# An antibody Fv against a bacterial helix-turn-helix regulator

A surface that mixes small side chains and exposed backbone with aromatic and polar groups asks a binder to pack closely while satisfying the hydrogen bonds it buries. A site on a bacterial helix-turn-helix transcriptional regulator posed this problem for an antibody Fv. Every structure and binding outcome described here was computed rather than measured.

Target sequence: MKFSEHFAQAVEQHRTAEKLSRQALAAKAGLHQTYIGLIERGRSNPSLDAANAIAEALGMPLSKLVMDAESLRNKGQSAK

Starting Fv: VH: QVQLQQSGPELVRPGASVKMSCKASGYTSGPLVFHWVKQRPGQALEWIGMILVGDDFKTLNQKFRGKATLNVDKSSNTAYMQLSSLTSEDSAVYYCARFKMGDHYWGQGTTLTVSS VL: DIQMTQSPASLSASVGETVTITCRASENIGEILTWYQQKQGKSPQLLVYNANNLAEGVPSRFSGSGSGTQFSLKINSLQPEDFGGYFCQHLGGSPNTFGGGTKLEVK

The two are predicted to dock like this:
């Protein structure tokens, strides 16, 4: 599983925990809901600028979102 | 502060194509996104599509597929829209814009006149 | 696709009156609705975002309300500079959709 897929999981988990639709997250980030969907399904590898815009729209620094993606990666490796 | 500067007015014949531009300046951070919007005289605004610089993403309103083509030049922060097979229905003001919740910027518009 | 229905299409009023413009979304869009003012020959100017937040520099006589599918823009005590066009828009969707517009004219 690529790291961008763990990032996608972290984005979806935080978005759903905040009860935001993909449309709402996209509007807050200045992006498009289809693009958010591509990221969350692991079909798009966002630039640092897009990833940061998503983090800000979720109300967190990009470092927090990346840390959560790393935690998801590490749990997947340990569970094997 | 973001400023969106659009290319000048165009007068073209039916059946031709036209390419108009939108240059962003004053951007400091965040992804560069260009939306395109059509407005015929006395009519509502229509969303054409959007293109995201640097992430290889663009999408069009289905109504404009086959009519509009969106491109971007990353080195100059300039978006381009080409309109093909022009008819009188394409005569309008075309805006580029950035839409972010609480933070919206519009270009000044490019007037396209399609006349025989 | 989400459709925005705006009413009325035109409205005549006098300075000092209070007017209300409405938009209806074909689907629940939460609060993701924006209002613009557009003077003839000019680009749209942001009035309200996220249904009820005034943009910076917008006079307090403007207010937005609503959520889900029903939204309103209210203008209290109309001033001469308030006559012109008004549009709603939902954001982040595909397509991003505008209401049909309202032309506010002096009576």
């Amino acid at each position: 599983m690529k790291f961008s897929e763990h990032f996608a999981q972290a984005v979806e988990q935080h978005r759903t925990a905040e009860k935001l639709s993909r449309q709402a997250l996209a509007a807050k980030a200045g992006l498009h809901q289809t693009y958010i969907g591509l990221i969350e399904r692991g079909r798009s590898n966002p630039s640092l600028d897009a990833a940061n815009a998503i983090a800000e729209a979720l109300g967190m620094p990009l470092s927090k979102l990346v840390m959560d993606a790393e935690s998801l990666r590490n749990k997947g490796q340990s569970a094997k | 502060q973001v400023q969106l500067q659009q290319s000048g007015p165009e007068l073209v014949r039916p059946g031709a194509s036209v390419k108009m531009s939108c240059k962003a300046s004053g951007y400091t951070s965040g992804p560069l996104v260009f939306h395109w919007v059509k407005q015929r005289p006395g009519q509502a605004l229509e969303w054409i599509g959007m293109i995201l610089v640097g992430d290889d993403f663009k999408t069009l309103n289905q109504k404009f597929r086959g009519k509009a083509t969106l491109n971007v030049d990353k080195s100059s922060n300039t978006a381009y829209m080409q309109l093909s097979s022009l008819t009188s229905e394409d005569s309008a003001v075309y805006y580029c814009a950035r839409f972010k919740m609480g933070d919206h910027y519009w270009g000044q518009g490019t007037t396209l006149t399609v006349s025989s | 696709d989400i459709q925005m229905t705006q009413s009325p299409a035109s409205l005549s009023a006098s300075v000092g009156e209070t007017v209300t413009i409405t938009c209806r979304a074909s689907e629940n869009i939460g609060e993701i609705l924006t209002w613009y003012q557009q003077k003839q020959g000019k680009s749209p100017q942001l009035l309200v975002y996220n249904a009820n937040n005034l943009a910076e520099g917008v006079p307090s006589r403007f207010s937005g309300s609503g959520s889900g599918t029903q939204f309103s823009l209210k203008i209290n005590s109309l001033q001469p500079e308030d006559f012109g066009g008004y549009f709603c828009q939902h954001l982040g969707g595909s397509p991003n959709t505008f209401g049909g517009g309202t032309k506010l004219e002096v009576k």

Binder residues are marked HC (heavy chain) or LC (light chain), and unmarked residues belong to the target. Numbering is sequential along each chain. A script made each candidate by applying two swaps to the current lead, initially the starting Fv.

## The heavy chain around target His32 and Tyr35

The HC L52W + HC M101L candidate was predicted to bind far less tightly than the current lead. HC Leu52 in CDR-H2 had rested against Leu31 and Tyr35, and HC Met101 in CDR-H3 against Ala27 and Lys28. No reliable pose emerged, so crowding by tryptophan remained a conjecture.

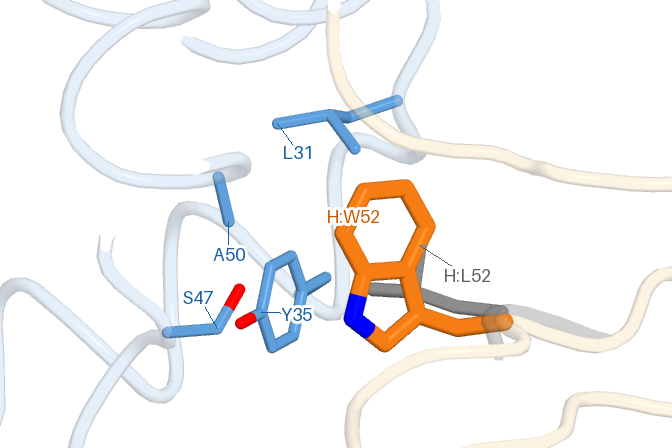
HC L52W overlaid on the earlier pose near target Leu31 and Tyr35, with the old side chain gray, the new one orange and target residues blue. Only one of the repeated predictions is pictured each time, with dashes for its possible hydrogen bonds; the text counts only contacts that most of the models share.

For HC F57V + HC T59S, the predicted outcome was a loss of affinity. In CDR-H2, HC Phe57 had spanned His32, Thr34, Tyr35 and Leu38, whereas valine reached only the last two. Serine also loosened threonine's contact with His32, suggesting that the smaller pair covered too little surface.

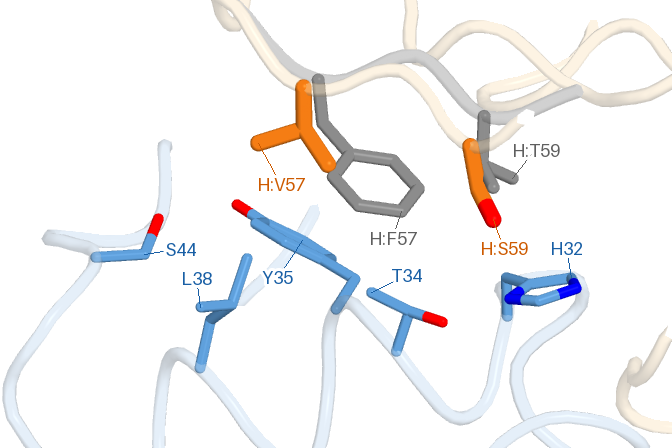
HC F57V + HC T59S beside target His32, Thr34, Tyr35 and Leu38.

Introducing HC D55N + HC F99H brought a decline in modelled binding. HC Asp55 in CDR-H2 had hydrogen-bonded to Tyr35 and to the side chain and backbone of Ser47. Asparagine kept only the Tyr35 bond, perhaps because it trades an acceptor oxygen for a donor. HC position 99 in CDR-H3 still only grazed Gly30, and a new salt bridge from HC Lys100 to Glu56 did not compensate.

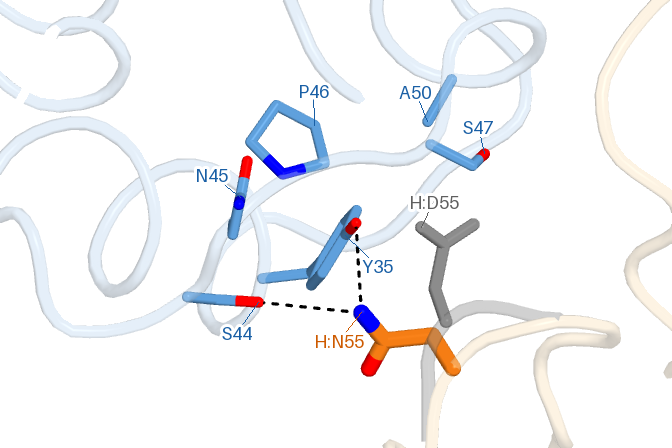
HC D55N near target Tyr35 and Ser47.

With HC F57Y + LC I29S, computed binding weakened relative to the current lead. Tyrosine lost the His32 and Thr34 contacts, as though its hydroxyl displaced the ring. LC position 29 in CDR-L1 stayed at the fringe of Gln23.

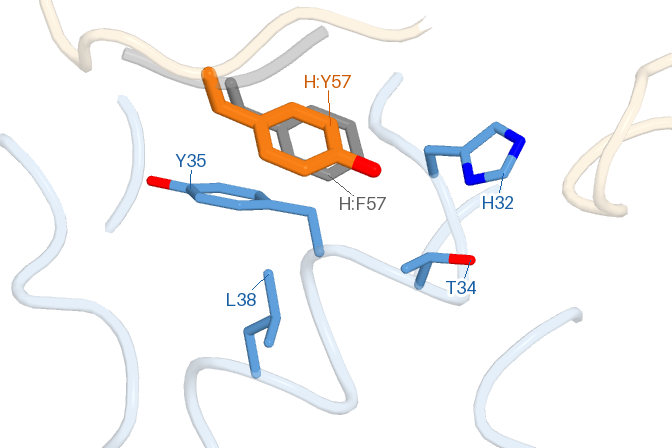
HC F57Y against target His32, Thr34, Tyr35 and Leu38.

The binding prediction for HC P31R + LC H90N was a large loss. HC Pro31 in CDR-H1 had lain against Asp49, Ala50 and Ala53, while LC His90 in CDR-L3 had hydrogen-bonded to Gln23. The candidate could not be placed reliably, leaving the cause unresolved.

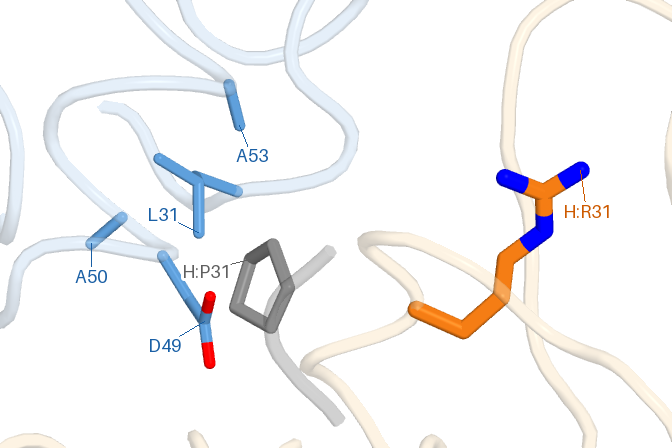
HC P31R overlaid on the earlier pose near target Asp49, Ala50 and Ala53.

The net result of HC D55N + HC F57I was much poorer predicted binding. No dependable complex was obtained. Disturbing the Ser47 hydrogen bonds and the neighbouring aromatic packing together plausibly left CDR-H2 with too little grip.

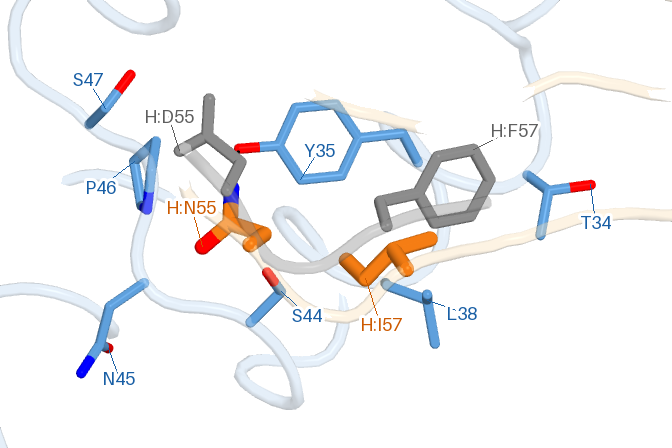
HC D55N + HC F57I with target Tyr35, Leu38 and Ser47.

## The loops facing target Ser21 to His32

The LC G30E + LC P95V candidate was predicted to bind more tightly and became the current lead. In CDR-L1, glutamate reached Ser21 with a hydrogen bond where glycine had made no steady contact. LC position 95 in CDR-L3 stayed off the target, but replacing proline may have reshaped that loop: the LC Ser94 backbone gained a bond to His32 as LC Gly92 lost one to Gln33. Either swap could have contributed.

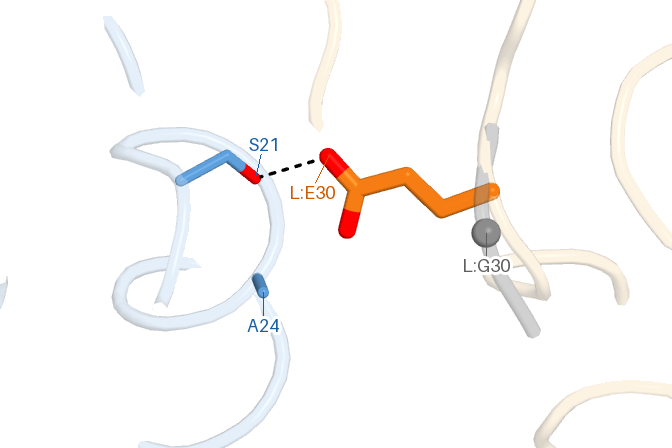
LC G30E near target Ser21 and Ala24.

For HC M101Y + LC N96Y, the predicted outcome was a gain of affinity, and both swaps were carried forward. HC Tyr101 still covered Ala27 and Lys28, though without the earlier backbone bond to Ala27. In CDR-L3, LC Tyr96 met His32 and hydrogen-bonded to the Leu31 backbone, where asparagine had made no lasting contact. These additions may have outweighed the losses, which included the bond from LC His90 to Gln23.

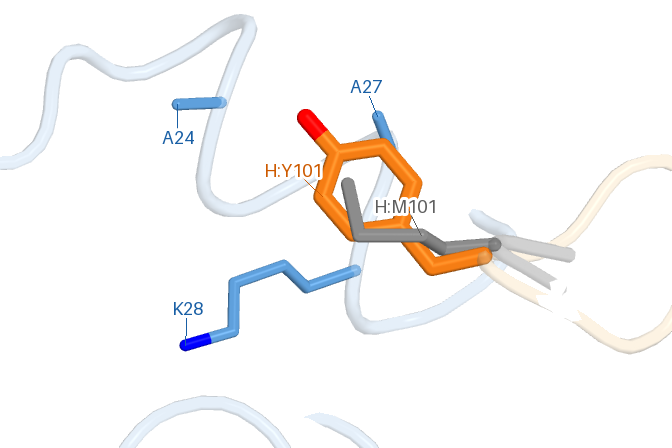
HC M101Y beside target Ala27 and Lys28.

Introducing HC G30E + HC K100S lowered the expected affinity. HC Lys100 in CDR-H3 had lain along Ala29 and Gly30, probably using a hydrocarbon stem that serine lacks. Neither serine nor the new CDR-H1 glutamate, at a position previously near the acidic Asp49, engaged the target.

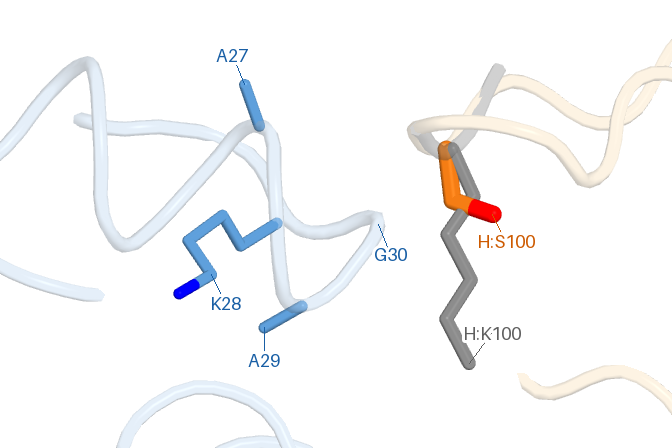
HC K100S near target Ala29 and Gly30.

With HC V33M + LC I32L, computed binding was essentially unchanged, and the current lead stood. Leucine in CDR-L1 reproduced isoleucine's contacts with Gln23 and Ala24. Methionine in CDR-H1 added packing against Leu31 and His32, but HC Leu52 lost Leu31, suggesting that contact had merely been redistributed.

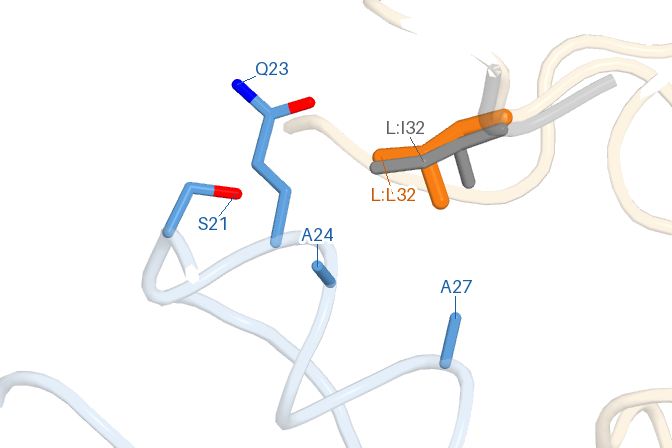
LC I32L against target Gln23 and Ala24.

The binding prediction for HC P31V + LC E30Y was a loss. Valine gave up proline's contacts with the helix bearing Asp49, and tyrosine leaned on Ser21 without glutamate's hydrogen bond. Either change might have been responsible.

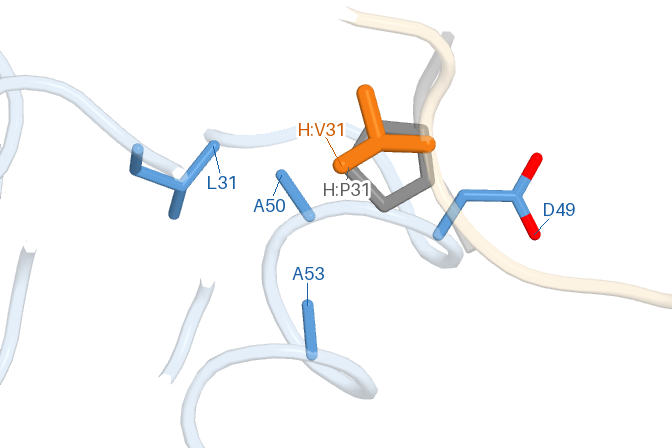
HC P31V near target Asp49, Ala50 and Ala53.

On balance, HC Y101G + LC Y96F left predicted binding about the same and was not adopted. Glycine shed most of the packing on Ala27 and Lys28, while phenylalanine kept His32 but lost the Leu31 bond. The HC Tyr101 ring and LC Tyr96 hydroxyl thus seemed dispensable, although a restored bond from LC His90 to Gln23 may have hidden a cost.

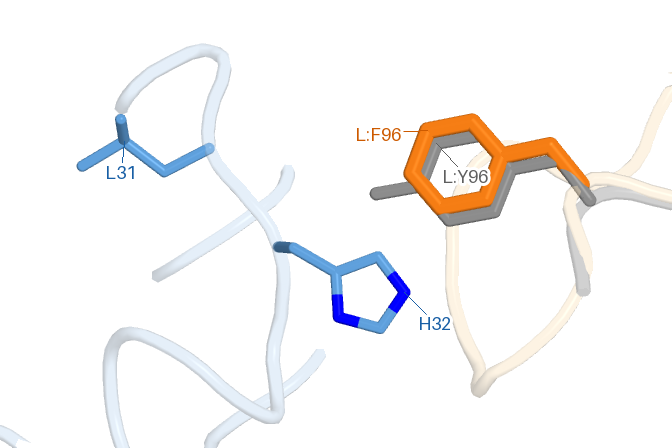
LC Y96F beside target Leu31 and His32.

The LC E30Y + LC G92H candidate was predicted to bind far less tightly than the current lead. Tyrosine lost hold of Ser21, and although histidine in CDR-L3 settled against Gln23, LC Tyr96 lost its bond to Leu31. Adding bulk at a glycine may have distorted that loop.

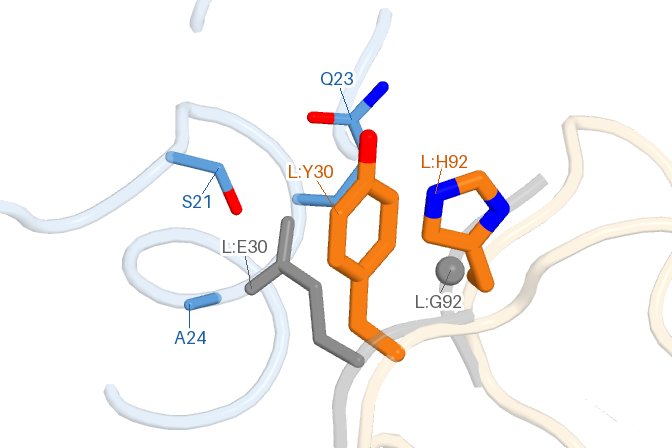
LC E30Y + LC G92H near target Ser21, Gln23 and Ala24.

For HC V33S + HC V53T, the predicted outcome was higher affinity, making this candidate the current lead. Where valine had only brushed Gly30 and Leu31, HC Ser33 hydrogen-bonded to the Gly30 backbone, an accessible partner for a small hydroxyl. Nearby, HC Leu32 gained contact with Asp49 as HC Pro31 withdrew from Asp49 and Ala50. HC position 53 in CDR-H2 made no steady contact before or after, though an indirect contribution remained possible.

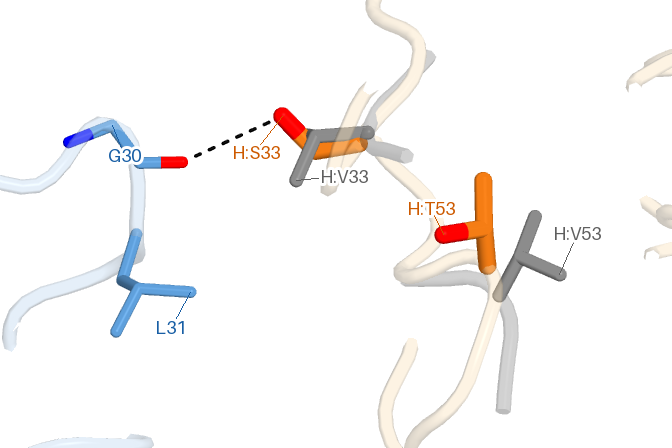
HC V33S + HC V53T with target Gly30 and Leu31.

## Contacts along the target's helices and adjoining loops

Introducing HC Y101T + LC S94T produced no clear shift in modelled binding, so the current lead was retained. HC Thr101 kept the backbone bond to Ala27, present again in the lead, and exchanged ring packing for a side-chain bond to that same backbone. LC Thr94 in CDR-L3 kept its bond to His32 and added one to Gln33. The new bonds may only have repaid the lost packing and displaced water.

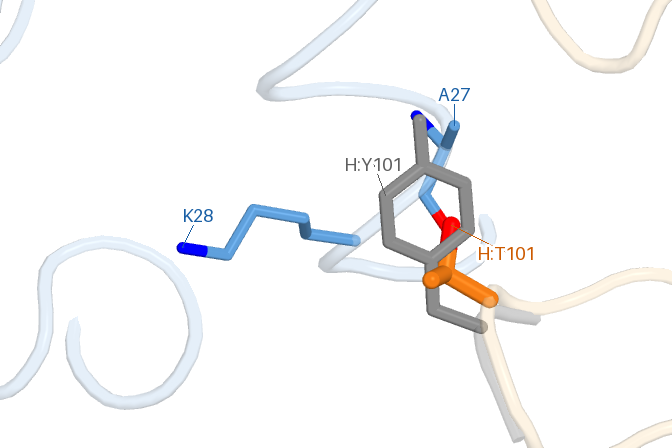
HC Y101T beside target Ala27 and Lys28.

With HC F57L + LC S94T, computed binding weakened sharply. Leucine retained only Tyr35 from phenylalanine's broad footprint, and the LC Thr94 backbone no longer bonded to His32. Since LC S94T had just been tolerated in another pairing, loss of the ring was the likelier cause.

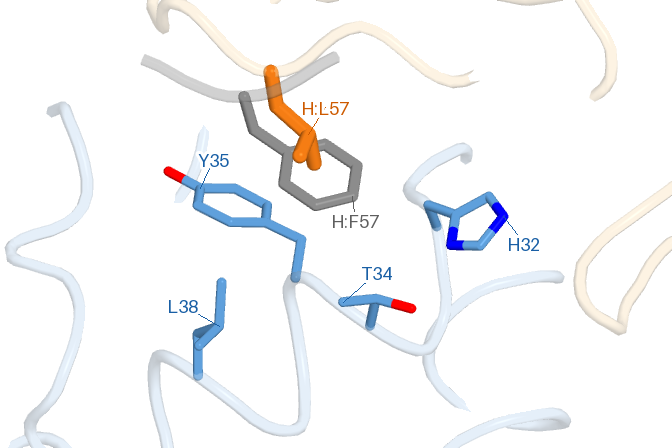
HC F57L with target His32, Thr34, Tyr35 and Leu38.

The binding prediction for HC D55V + HC Y101M was a loss. Methionine preserved tyrosine's contacts with Ala27 and Lys28. Valine touched Tyr35, Pro46 and Ser47 but made none of aspartate's hydrogen bonds, suggesting that nonpolar packing could not replace them.

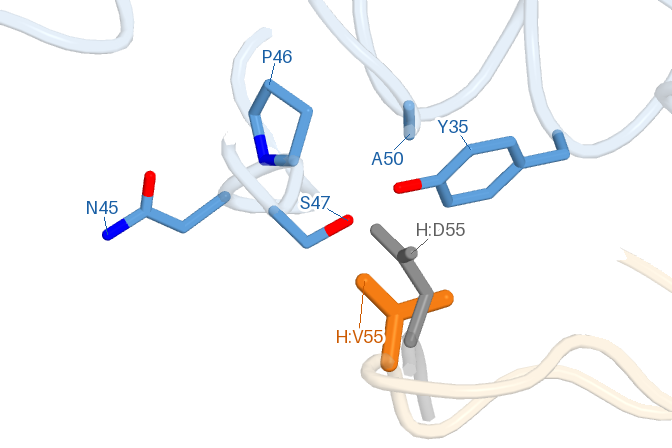
HC D55V near target Tyr35, Pro46 and Ser47.

The net result of LC E30L + LC L91M was poorer predicted binding. Methionine in CDR-L3 met Ala27 just as leucine had. LC Leu30 only skimmed Ser21 and Gln23, which pointed to the missing Ser21 hydrogen bond.

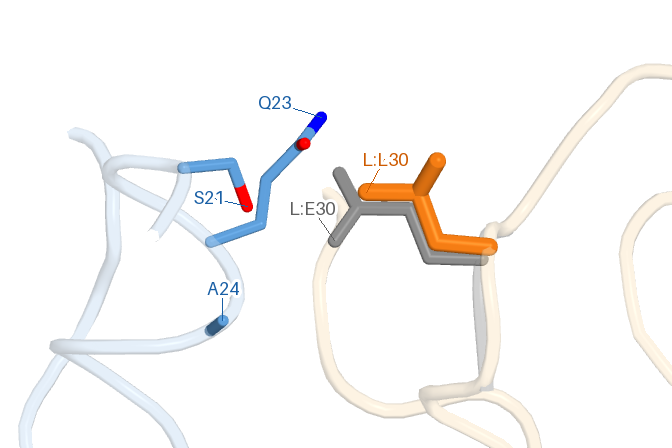
LC E30L near target Ser21 and Gln23.

## The assembled interface

The best design combined LC G30E + LC P95V, HC M101Y + LC N96Y and HC V33S + HC V53T. It was predicted to bind far better than the starting Fv, through a confidently modelled interface that also included a salt bridge from framework residue HC Lys74 to Asp49.

Final Fv: VH: QVQLQQSGPELVRPGASVKMSCKASGYTSGPLSFHWVKQRPGQALEWIGMILTGDDFKTLNQKFRGKATLNVDKSSNTAYMQLSSLTSEDSAVYYCARFKYGDHYWGQGTTLTVSS VL: DIQMTQSPASLSASVGETVTITCRASENIEEILTWYQQKQGKSPQLLVYNANNLAEGVPSRFSGSGSGTQFSLKINSLQPEDFGGYFCQHLGGSVYTFGGGTKLEVK

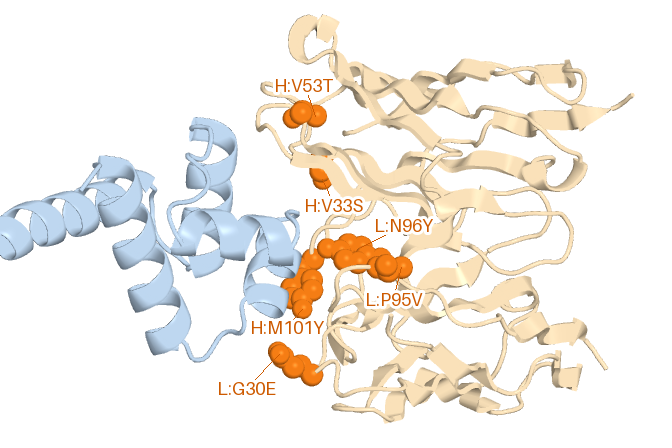
The final complex, with the target pale blue, the binder pale orange and side chains that differ from the start as orange spheres.

Because swaps came in pairs, preferences at single positions remained inferences. The predictions most consistently favored two CDR-H2 anchors: phenylalanine at HC 57, spread across His32, Thr34, Tyr35 and Leu38, and aspartate at HC 55, accepting hydrogen bonds from Tyr35 and Ser47. Around these, they favored glutamate at LC 30 to reach Ser21, a small hydroxyl at HC 33 for the Gly30 backbone, an aromatic ring at LC 96 against His32, and a long side chain such as lysine at HC 100. HC 101 tolerated very different residues.

The predictions disfavored aliphatic residues or tyrosine at HC 57, neutral replacements for the carboxylates at HC 55 and LC 30, and replacement of HC Pro31. On thinner evidence, they also weighed against added bulk at HC 52 and LC 92.